Designing a minibinder against a bacterial nuclear transport factor 2 family protein

The binder covers a surface of strands, helices and loops on this bacterial nuclear transport factor 2 family protein, where aromatic side chains mix with polar and positively charged ones. All structures and binding outcomes here are computed predictions, not laboratory measurements.

Target sequence: MTHSLLVPVFAASVLLASCSSTNVAPSPDPRAELLALHEEAMRAHRESSADLLLRADAPDYVSANRGQITQPSLDVRRERFRQYLGTTRFSEYIDVVPPIVRVSDDGSLGWVIVQVRATGVQTTQEGGSKPLAFESAWIELYERREGSWYRIGNVSNFRP

Starting 91-residue binder: MEKKKLYEFEYKGNKKYLLIIKNEKGNYKLKLYDEDGKEIEIEALNSSFFLIEINGDRYFDDFYGNYHALDNKKYYELAMKVFDAVDKFLE

Predicted structure:
Amino acid sequence: MTHSLLVPVFAASVLLASCSSTNVAPSPDPRAELLALHEEAMRAHRESSADLLLRADAPDYVSANRGQITQPSLDVRRERFRQYLGTTRFSEYIDVVPPIVRVSDDGSLGWVIVQVRATGVQTTQEGGSKPLAFESAWIELYERREGSWYRIGNVSNFRP
Amino acid sequence: MEKKKLYEFEYKGNKKYLLIIKNEKGNYKLKLYDEDGKEIEIEALNSSFFLIEINGDRYFDDFYGNYHALDNKKYYELAMKVFDAVDKFLE
């Protein structure tokens, strides 16, 4: 008379994958970073600061507008904006719709689509002040380089 | 110390000639001529040429790729040609 041996059966209930917490170093939300850079550029217009406006511009900045490509140097951009902002006092420089902020899946590229209304006055060499009022829309392009966002170009689609 | 360049472009099927002048003392000028050499009234309102008048109507370059007609659109396409030449001049 042979006894049947008890066969241990391990319960195969190993289906629960626990979420392991990964200790990823805290990093800012890239969409919030790009929005903050846009808000800084808006403030730069209101404060008449070309240096603040161009702080994040890449030296290889490229614009593609009106059927042509331009690549003005930072020195050229700084001088143009210095004159523009130095002779302009904005009473309004605002987003008319919330900026649209997008970031690539790997966080290396971003773009901010804006529509801006501006109201103010400009001084002229001949003297006096002339009113200025306009709306503009464009896409600003960003690239993350060594942990920092740089503006690498813009595209606009103006209406004739 | 004076930069002076002449640009040629077409507007409504006719050639136009734009003279752009700027010196280091901040003096600046635009002169615009039709193909017969007749002067068309134009004025730069600043030394970076982002605000101009054509026959008294203002046009503005916002440096984000938009050109604006601030008073009326009568000379809007002509102003676009002027600003494109200004971009080349200031590069």
């Amino acid at each position: 008379m042979t006894h049947s041996l008890l066969v241990p059966v391990f319960a195969a209930s190993v289906l629960l994958a626990s979420c392991s917490s990964t200790n990823v170093a805290p990093s800012p939300d890239p969409r919030a970073e790009l929005l903050a850079l846009h808000e800084e550029a808006m403030r730069a217009h209101r404060e008449s600061s070309a240096d603040l406006l161009l702080r994040a511009d890449a030296p290889d900045y490229v614009s593609a507008n009106r059927g042509q490509i331009t690549q003005p140097s930072l020195d050229v951009r700084r001088e143009r904006f210095r004159q523009y902002l130095g002779t302009t006092r904005f009473s309004e420089y605002i987003d008319v719709v919330p900026p649209i902020v997008r970031v690539s899946d790997d966080g290396s590229l971003g773009w901010v689509i804006v529509q801006v209304r501006a109201t103010g006055v400009q001084t002229t060499q001949e003297g006096g002040s002339k009113p200025l009022a306009f709306e503009s829309a464009w896409i600003e392009l960003y690239e993350r380089r060594e942990g920092s966002w740089y503006r690498i170009g813009n595209v606009s689609n103006f209406r004739p | 110390m004076e930069k002076k360049k002449l640009y040629e472009f077409e507007y409504k099927g006719n050639k136009k000639y734009l003279l752009i002048i700027k010196n280091e003392k901040g003096n600046y000028k635009l002169k615009l001529y039709d193909e017969d050499g007749k002067e068309i009234e134009i004025e730069a309102l600043n030394s970076s040429f982002f605000l101009i008048e054509i026959n008294g109507d203002r046009y503005f370059d916002d440096f984000y790729g938009n050109y604006h007609a601030l008073d009326n659109k009568k000379y809007y396409e002509l102003a676009m040609k002027v600003f494109d030449a200004v971009d080349k001049f200031l590069e």

Problem: Is the binder variant H68Y/E91A a gain, a loss or a wash?

Solution: A predicted loss. Binder Tyr68 keeps histidine's contacts with target Phe134 and Ser136, but binder Asp62 loses its hydrogen bond to that serine, perhaps through crowding. Position 91 has no steady contact either way.

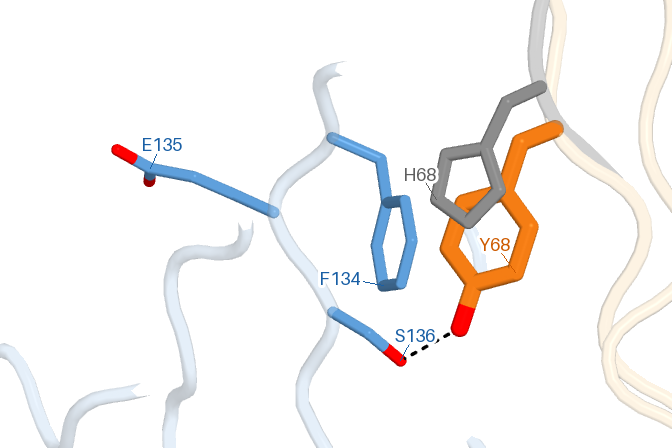
H68Y, old side chain gray and new orange, beside target Phe134 and Ser136 in blue. Only one of the repeated predictions is pictured each time, with dashes for its possible hydrogen bonds; some don't hold up in repeat predictions, and the text doesn't count them.

Problem: If you try N66S/K73M, what do you anticipate?

Solution: A decline in predicted binding. Binder Ser66 trades packing on target Ser136 for a hydrogen bond to Ser156, while binder Met73 reaches target Phe158 and Pro160. Binder Asp62 again loses its hydrogen bond, which may outweigh these additions.

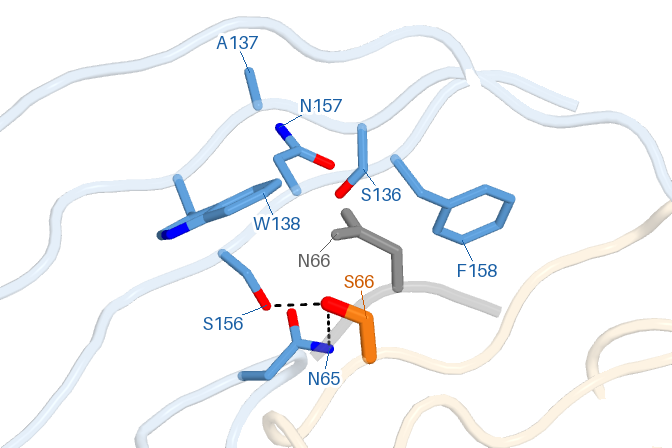
N66S near target Ser136 and Ser156.

Problem: Does N27K/I42V/F50N make a stronger or weaker binder?

Solution: Stronger, by prediction, and all three changes carry forward. Binder positions 27 and 42 make no steady contact. Asn50 keeps phenylalanine's contact with target Tyr84 but releases Gln83. Binder Ser48 shifts its hydrogen bonding from target Gln83 to the backbone of Arg80 and Tyr84, suggesting that the loop settles better.

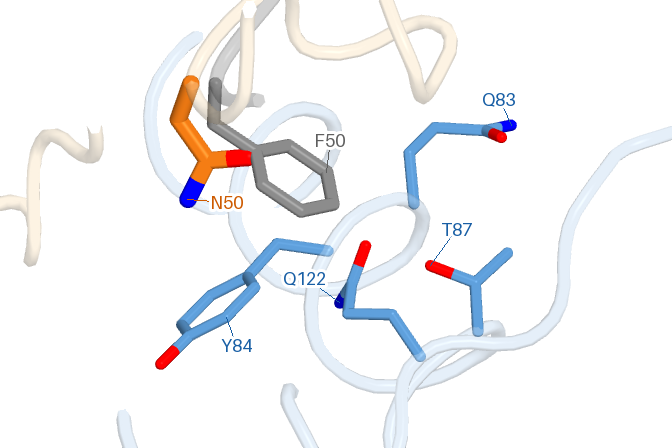
F50N beside target Gln83 and Tyr84.

Problem: What happens to binding with L51Q/D62E/F63K?

Solution: It is predicted to deteriorate sharply, and no reliable pose emerges. Previously, binder Leu51 touches target Gln122, Asp62 bonds to target Ser136, and Phe63 rests against target Arg80, Phe81 and Tyr84. Lysine plausibly suits that aromatic, positively charged patch poorly.

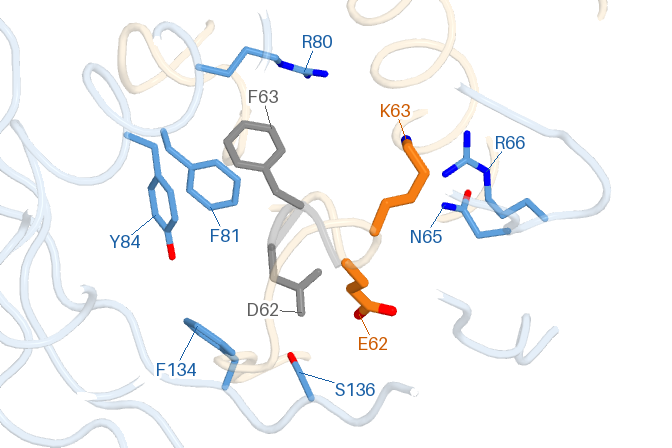
F63K and D62E overlaid on the earlier pose, near target Arg80, Phe81 and Ser136.

Problem: Is Y64H/L90I a weaker or stronger partner?

Solution: Stronger, as modelled, and both changes are kept. Binder His64 retains tyrosine's packing on target Trp138 and adds a hydrogen bond to target His45, so a smaller polar ring may suit this pocket. Binder Ile90 contacts target Arg80, as leucine does.

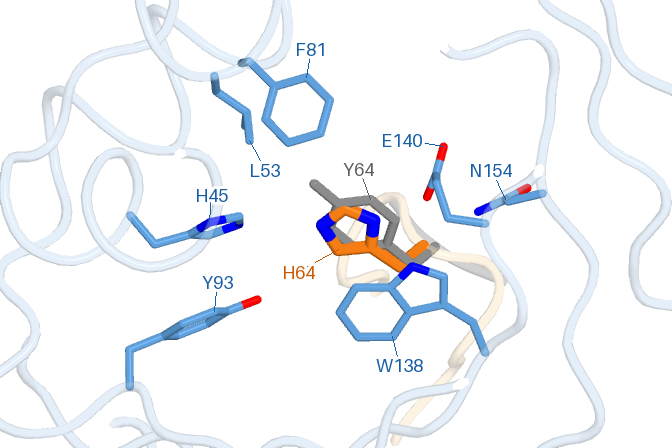
Y64H among target His45, Phe81 and Trp138.

Problem: How does H64Y/N66F compare with the best design so far?

Solution: Far behind in predicted binding, with no dependable pose. Binder His64, which bonds to target His45, is gone. Phenylalanine also cannot reproduce binder Asn66's hydrogen bonds to target Ser156 and the Ala137 backbone, and may be too bulky.

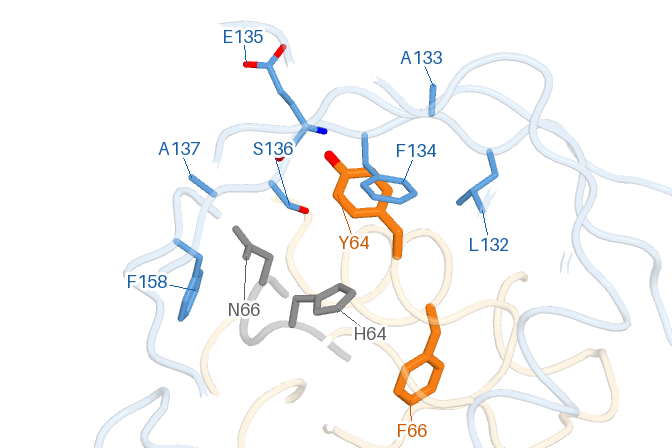
H64Y and N66F overlaid on the earlier pose, with target Ser136 and Ala137.

Problem: A quick check on Y28I/H64Y: gain, loss or wash?

Solution: A large predicted loss. Binder Ile28 replaces ring packing on target Gln125 with a backbone hydrogen bond. Tyr64 touches target His45 without bonding to it, and binder Ser48 loses its bonds to the target backbone. Either change could be responsible.

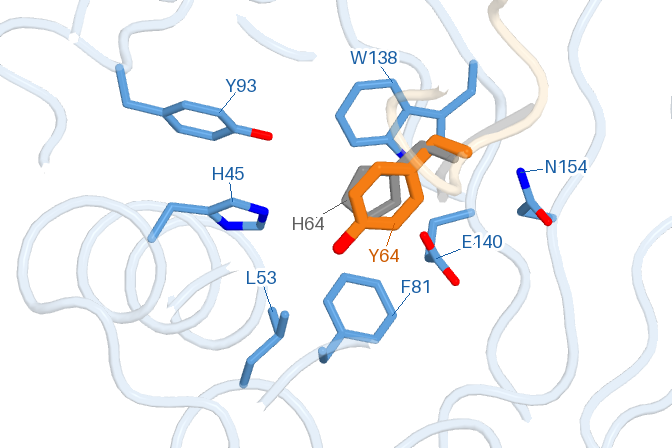
H64Y beside target His45 and Trp138.

Problem: What would you expect from S48G/D62I?

Solution: A steep decline in computed binding. Glycine removes the hydroxyl linking binder Ser48 to the target backbone. Binder Ile62 exchanges the bond to target Ser136 for aromatic neighbors, but the pose shifts and binder Phe63 leaves target Arg80 and Tyr84. The new hydrophobic contact apparently cannot compensate.

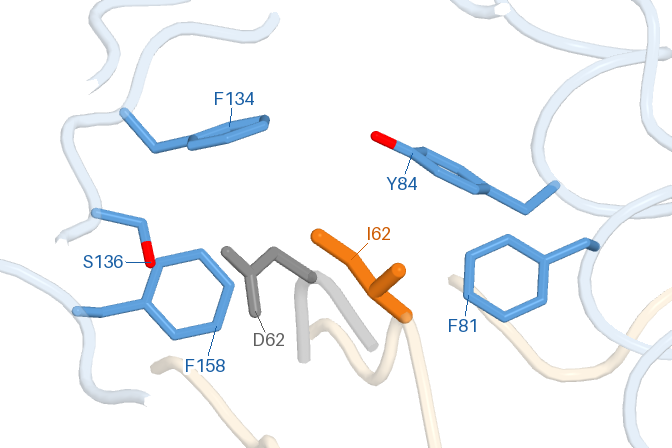
D62I among target Phe81, Tyr84, Phe134 and Phe158.

Problem: Would you call F60W/D84E stronger or weaker?

Solution: Much weaker, by prediction, with no trustworthy pose. Binder Phe60 fits against target Tyr84, Leu132 and Phe134, where tryptophan may be too large. Lengthening binder Asp84 could also disturb its salt bridge with target Arg66.

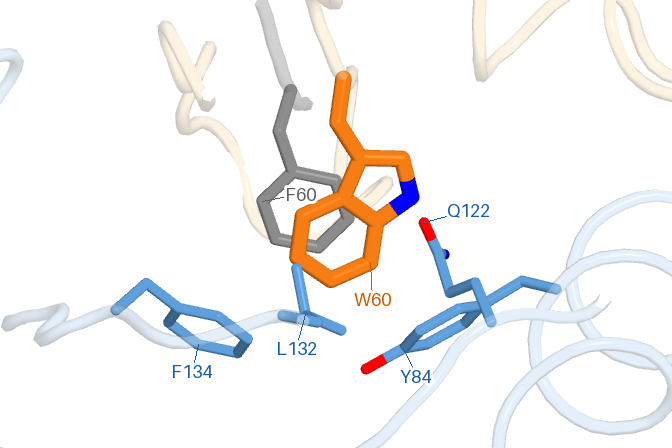
F60W beside target Tyr84, Leu132 and Phe134.

Problem: What happens when the binder carries S47P/I90A?

Solution: Predicted binding improves, and both changes stay. Binder Pro47 replaces serine's hydrogen bond to target Gln83 with packing against Gln83 and Thr87, and may stiffen the loop. Binder Lys22 now bonds to that glutamine, while the smaller Ala90 still touches target Arg80.

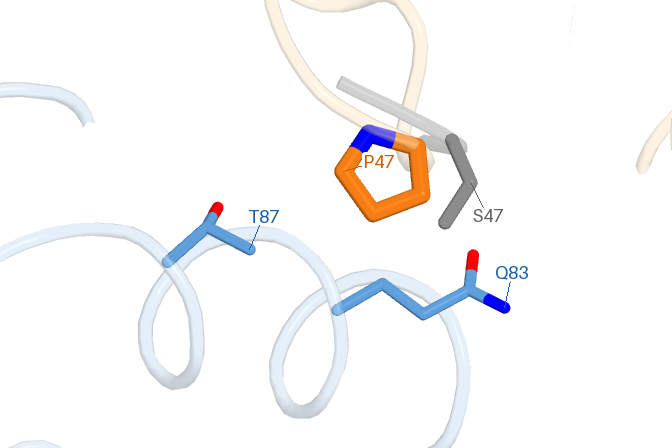
S47P against target Gln83 and Thr87.

Problem: Is F63D/N66L a weaker or stronger partner?

Solution: Far weaker, as modelled. Binder Asp63 bonds to target His45 but loses phenylalanine's contact with Arg80, and placing a charge against aromatic rings is probably costly. Binder Leu66 packs more widely but forfeits the hydrogen bond to target Ala137.

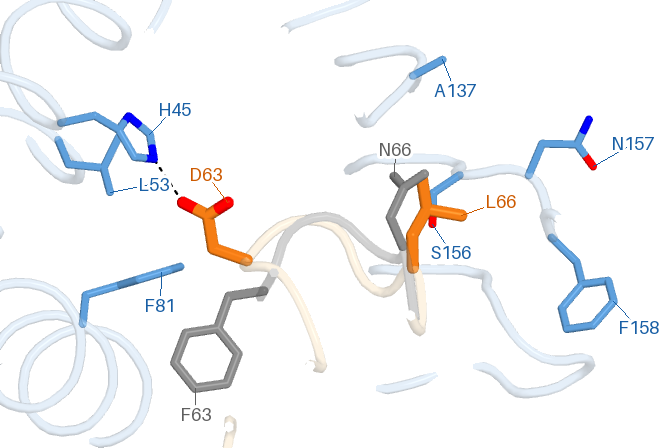
N66L and F63D near target His45, Phe81 and Ala137.

Problem: How does K27F/Y67F stack up against the best design so far?

Solution: Well behind, by prediction. Binder position 27 only grazes target Gln125 either way. Phe67 loses tyrosine's contact with target Arg66, hinting that the hydroxyl matters, though these contacts hardly explain so large a drop.

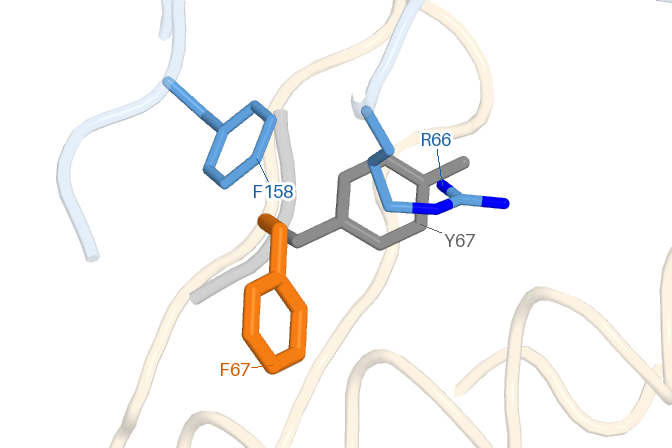
Y67F near target Arg66 and Phe158.

Problem: Gain, loss or wash for N46D/L51A?

Solution: A large computed loss. Binder Asp46 still touches target Gln122 but lacks asparagine's hydrogen bond to it, and Ala51 scarcely reaches it, unlike leucine. Both changes seem to loosen the hold on this glutamine.

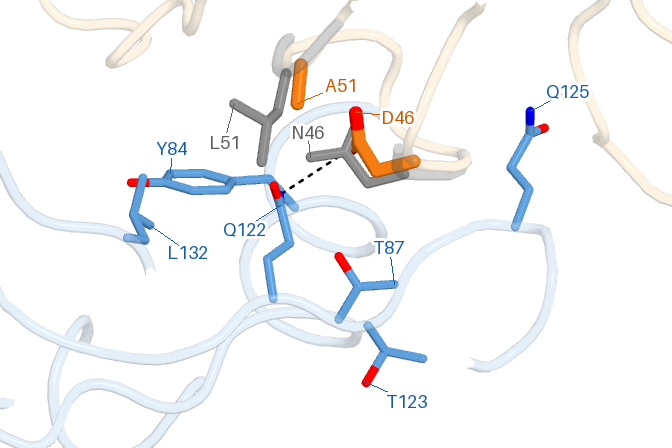
N46D and L51A around target Gln122.

Problem: What do you anticipate from E43M/F60K?

Solution: A sharp decline in predicted binding. Binder position 43 has no steady contact before or after. Lys60 bonds to target Tyr84 but loses phenylalanine's packing on Leu132, and its charge probably fits this hydrophobic patch badly.

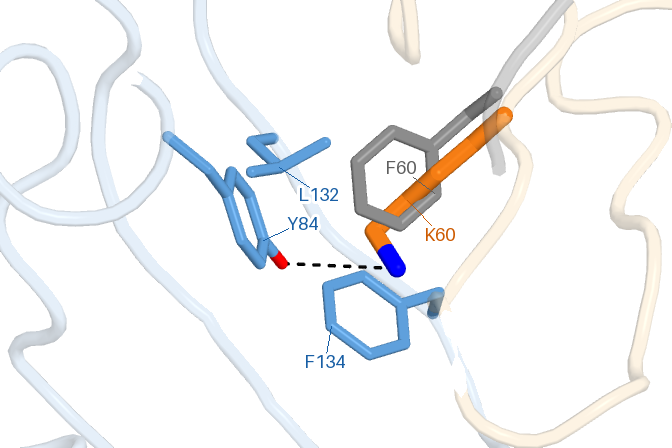
F60K among target Tyr84, Leu132 and Phe134.

Problem: Does Y28R/Y67R give a stronger or weaker binder?

Solution: A much weaker one is predicted, without a reliable pose. The changes remove binder rings that lie against target Gln125 and Arg66, and binder Arg67 may repel the latter.

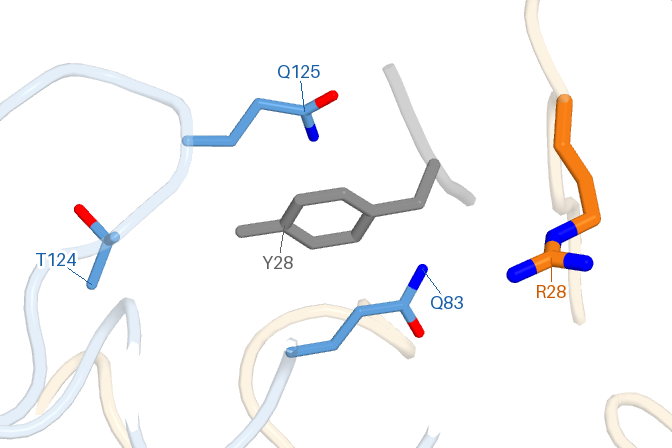
Y28R overlaid on the earlier pose, near target Gln125.

The best design overall comes from the S47P/I90A round. It carries N27K/I42V/S47P/F50N/Y64H/L90A and is predicted to bind far better than the start.

Final sequence: MEKKKLYEFEYKGNKKYLLIIKNEKGKYKLKLYDEDGKEIEVEALNPSFNLIEINGDRYFDDFHGNYHALDNKKYYELAMKVFDAVDKFAE

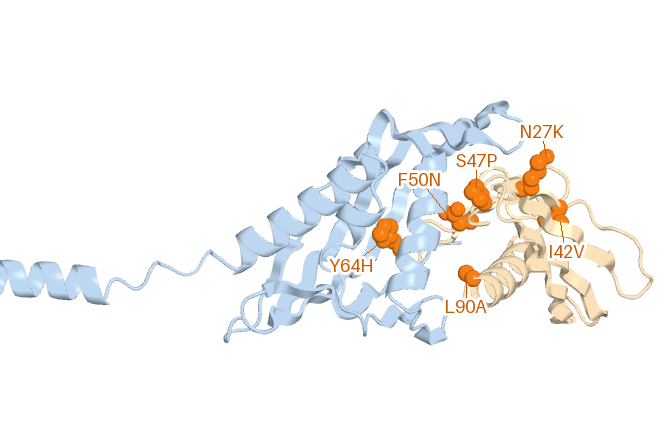
The final complex, target pale blue and binder pale orange, with changed side chains as orange spheres.

What does this target want? Every round combines changes, so individual preferences are inferences. The predictions favor phenylalanines at binder positions 60 and 63, against the aromatic patch around target Tyr84. Beside them, they favor compact hydrogen-bonding residues: binder Asp62 for target Ser136, His64 for target His45, Asn66 for the target's Ala137 backbone, and His68 for target Ser136.

Around this core, they favor the binder loop with Pro47, Ser48 and Asn50, Asn46 and Leu51 against target Gln122, and tyrosines at binder positions 28 and 67. Binder Asp84 and Asp87 pair with target Arg66 and Arg80. The predictions argue against charges at binder positions 60 and 63, extra bulk at 60, and trading the hydrogen bonds at 62 and 66 for hydrophobic contact.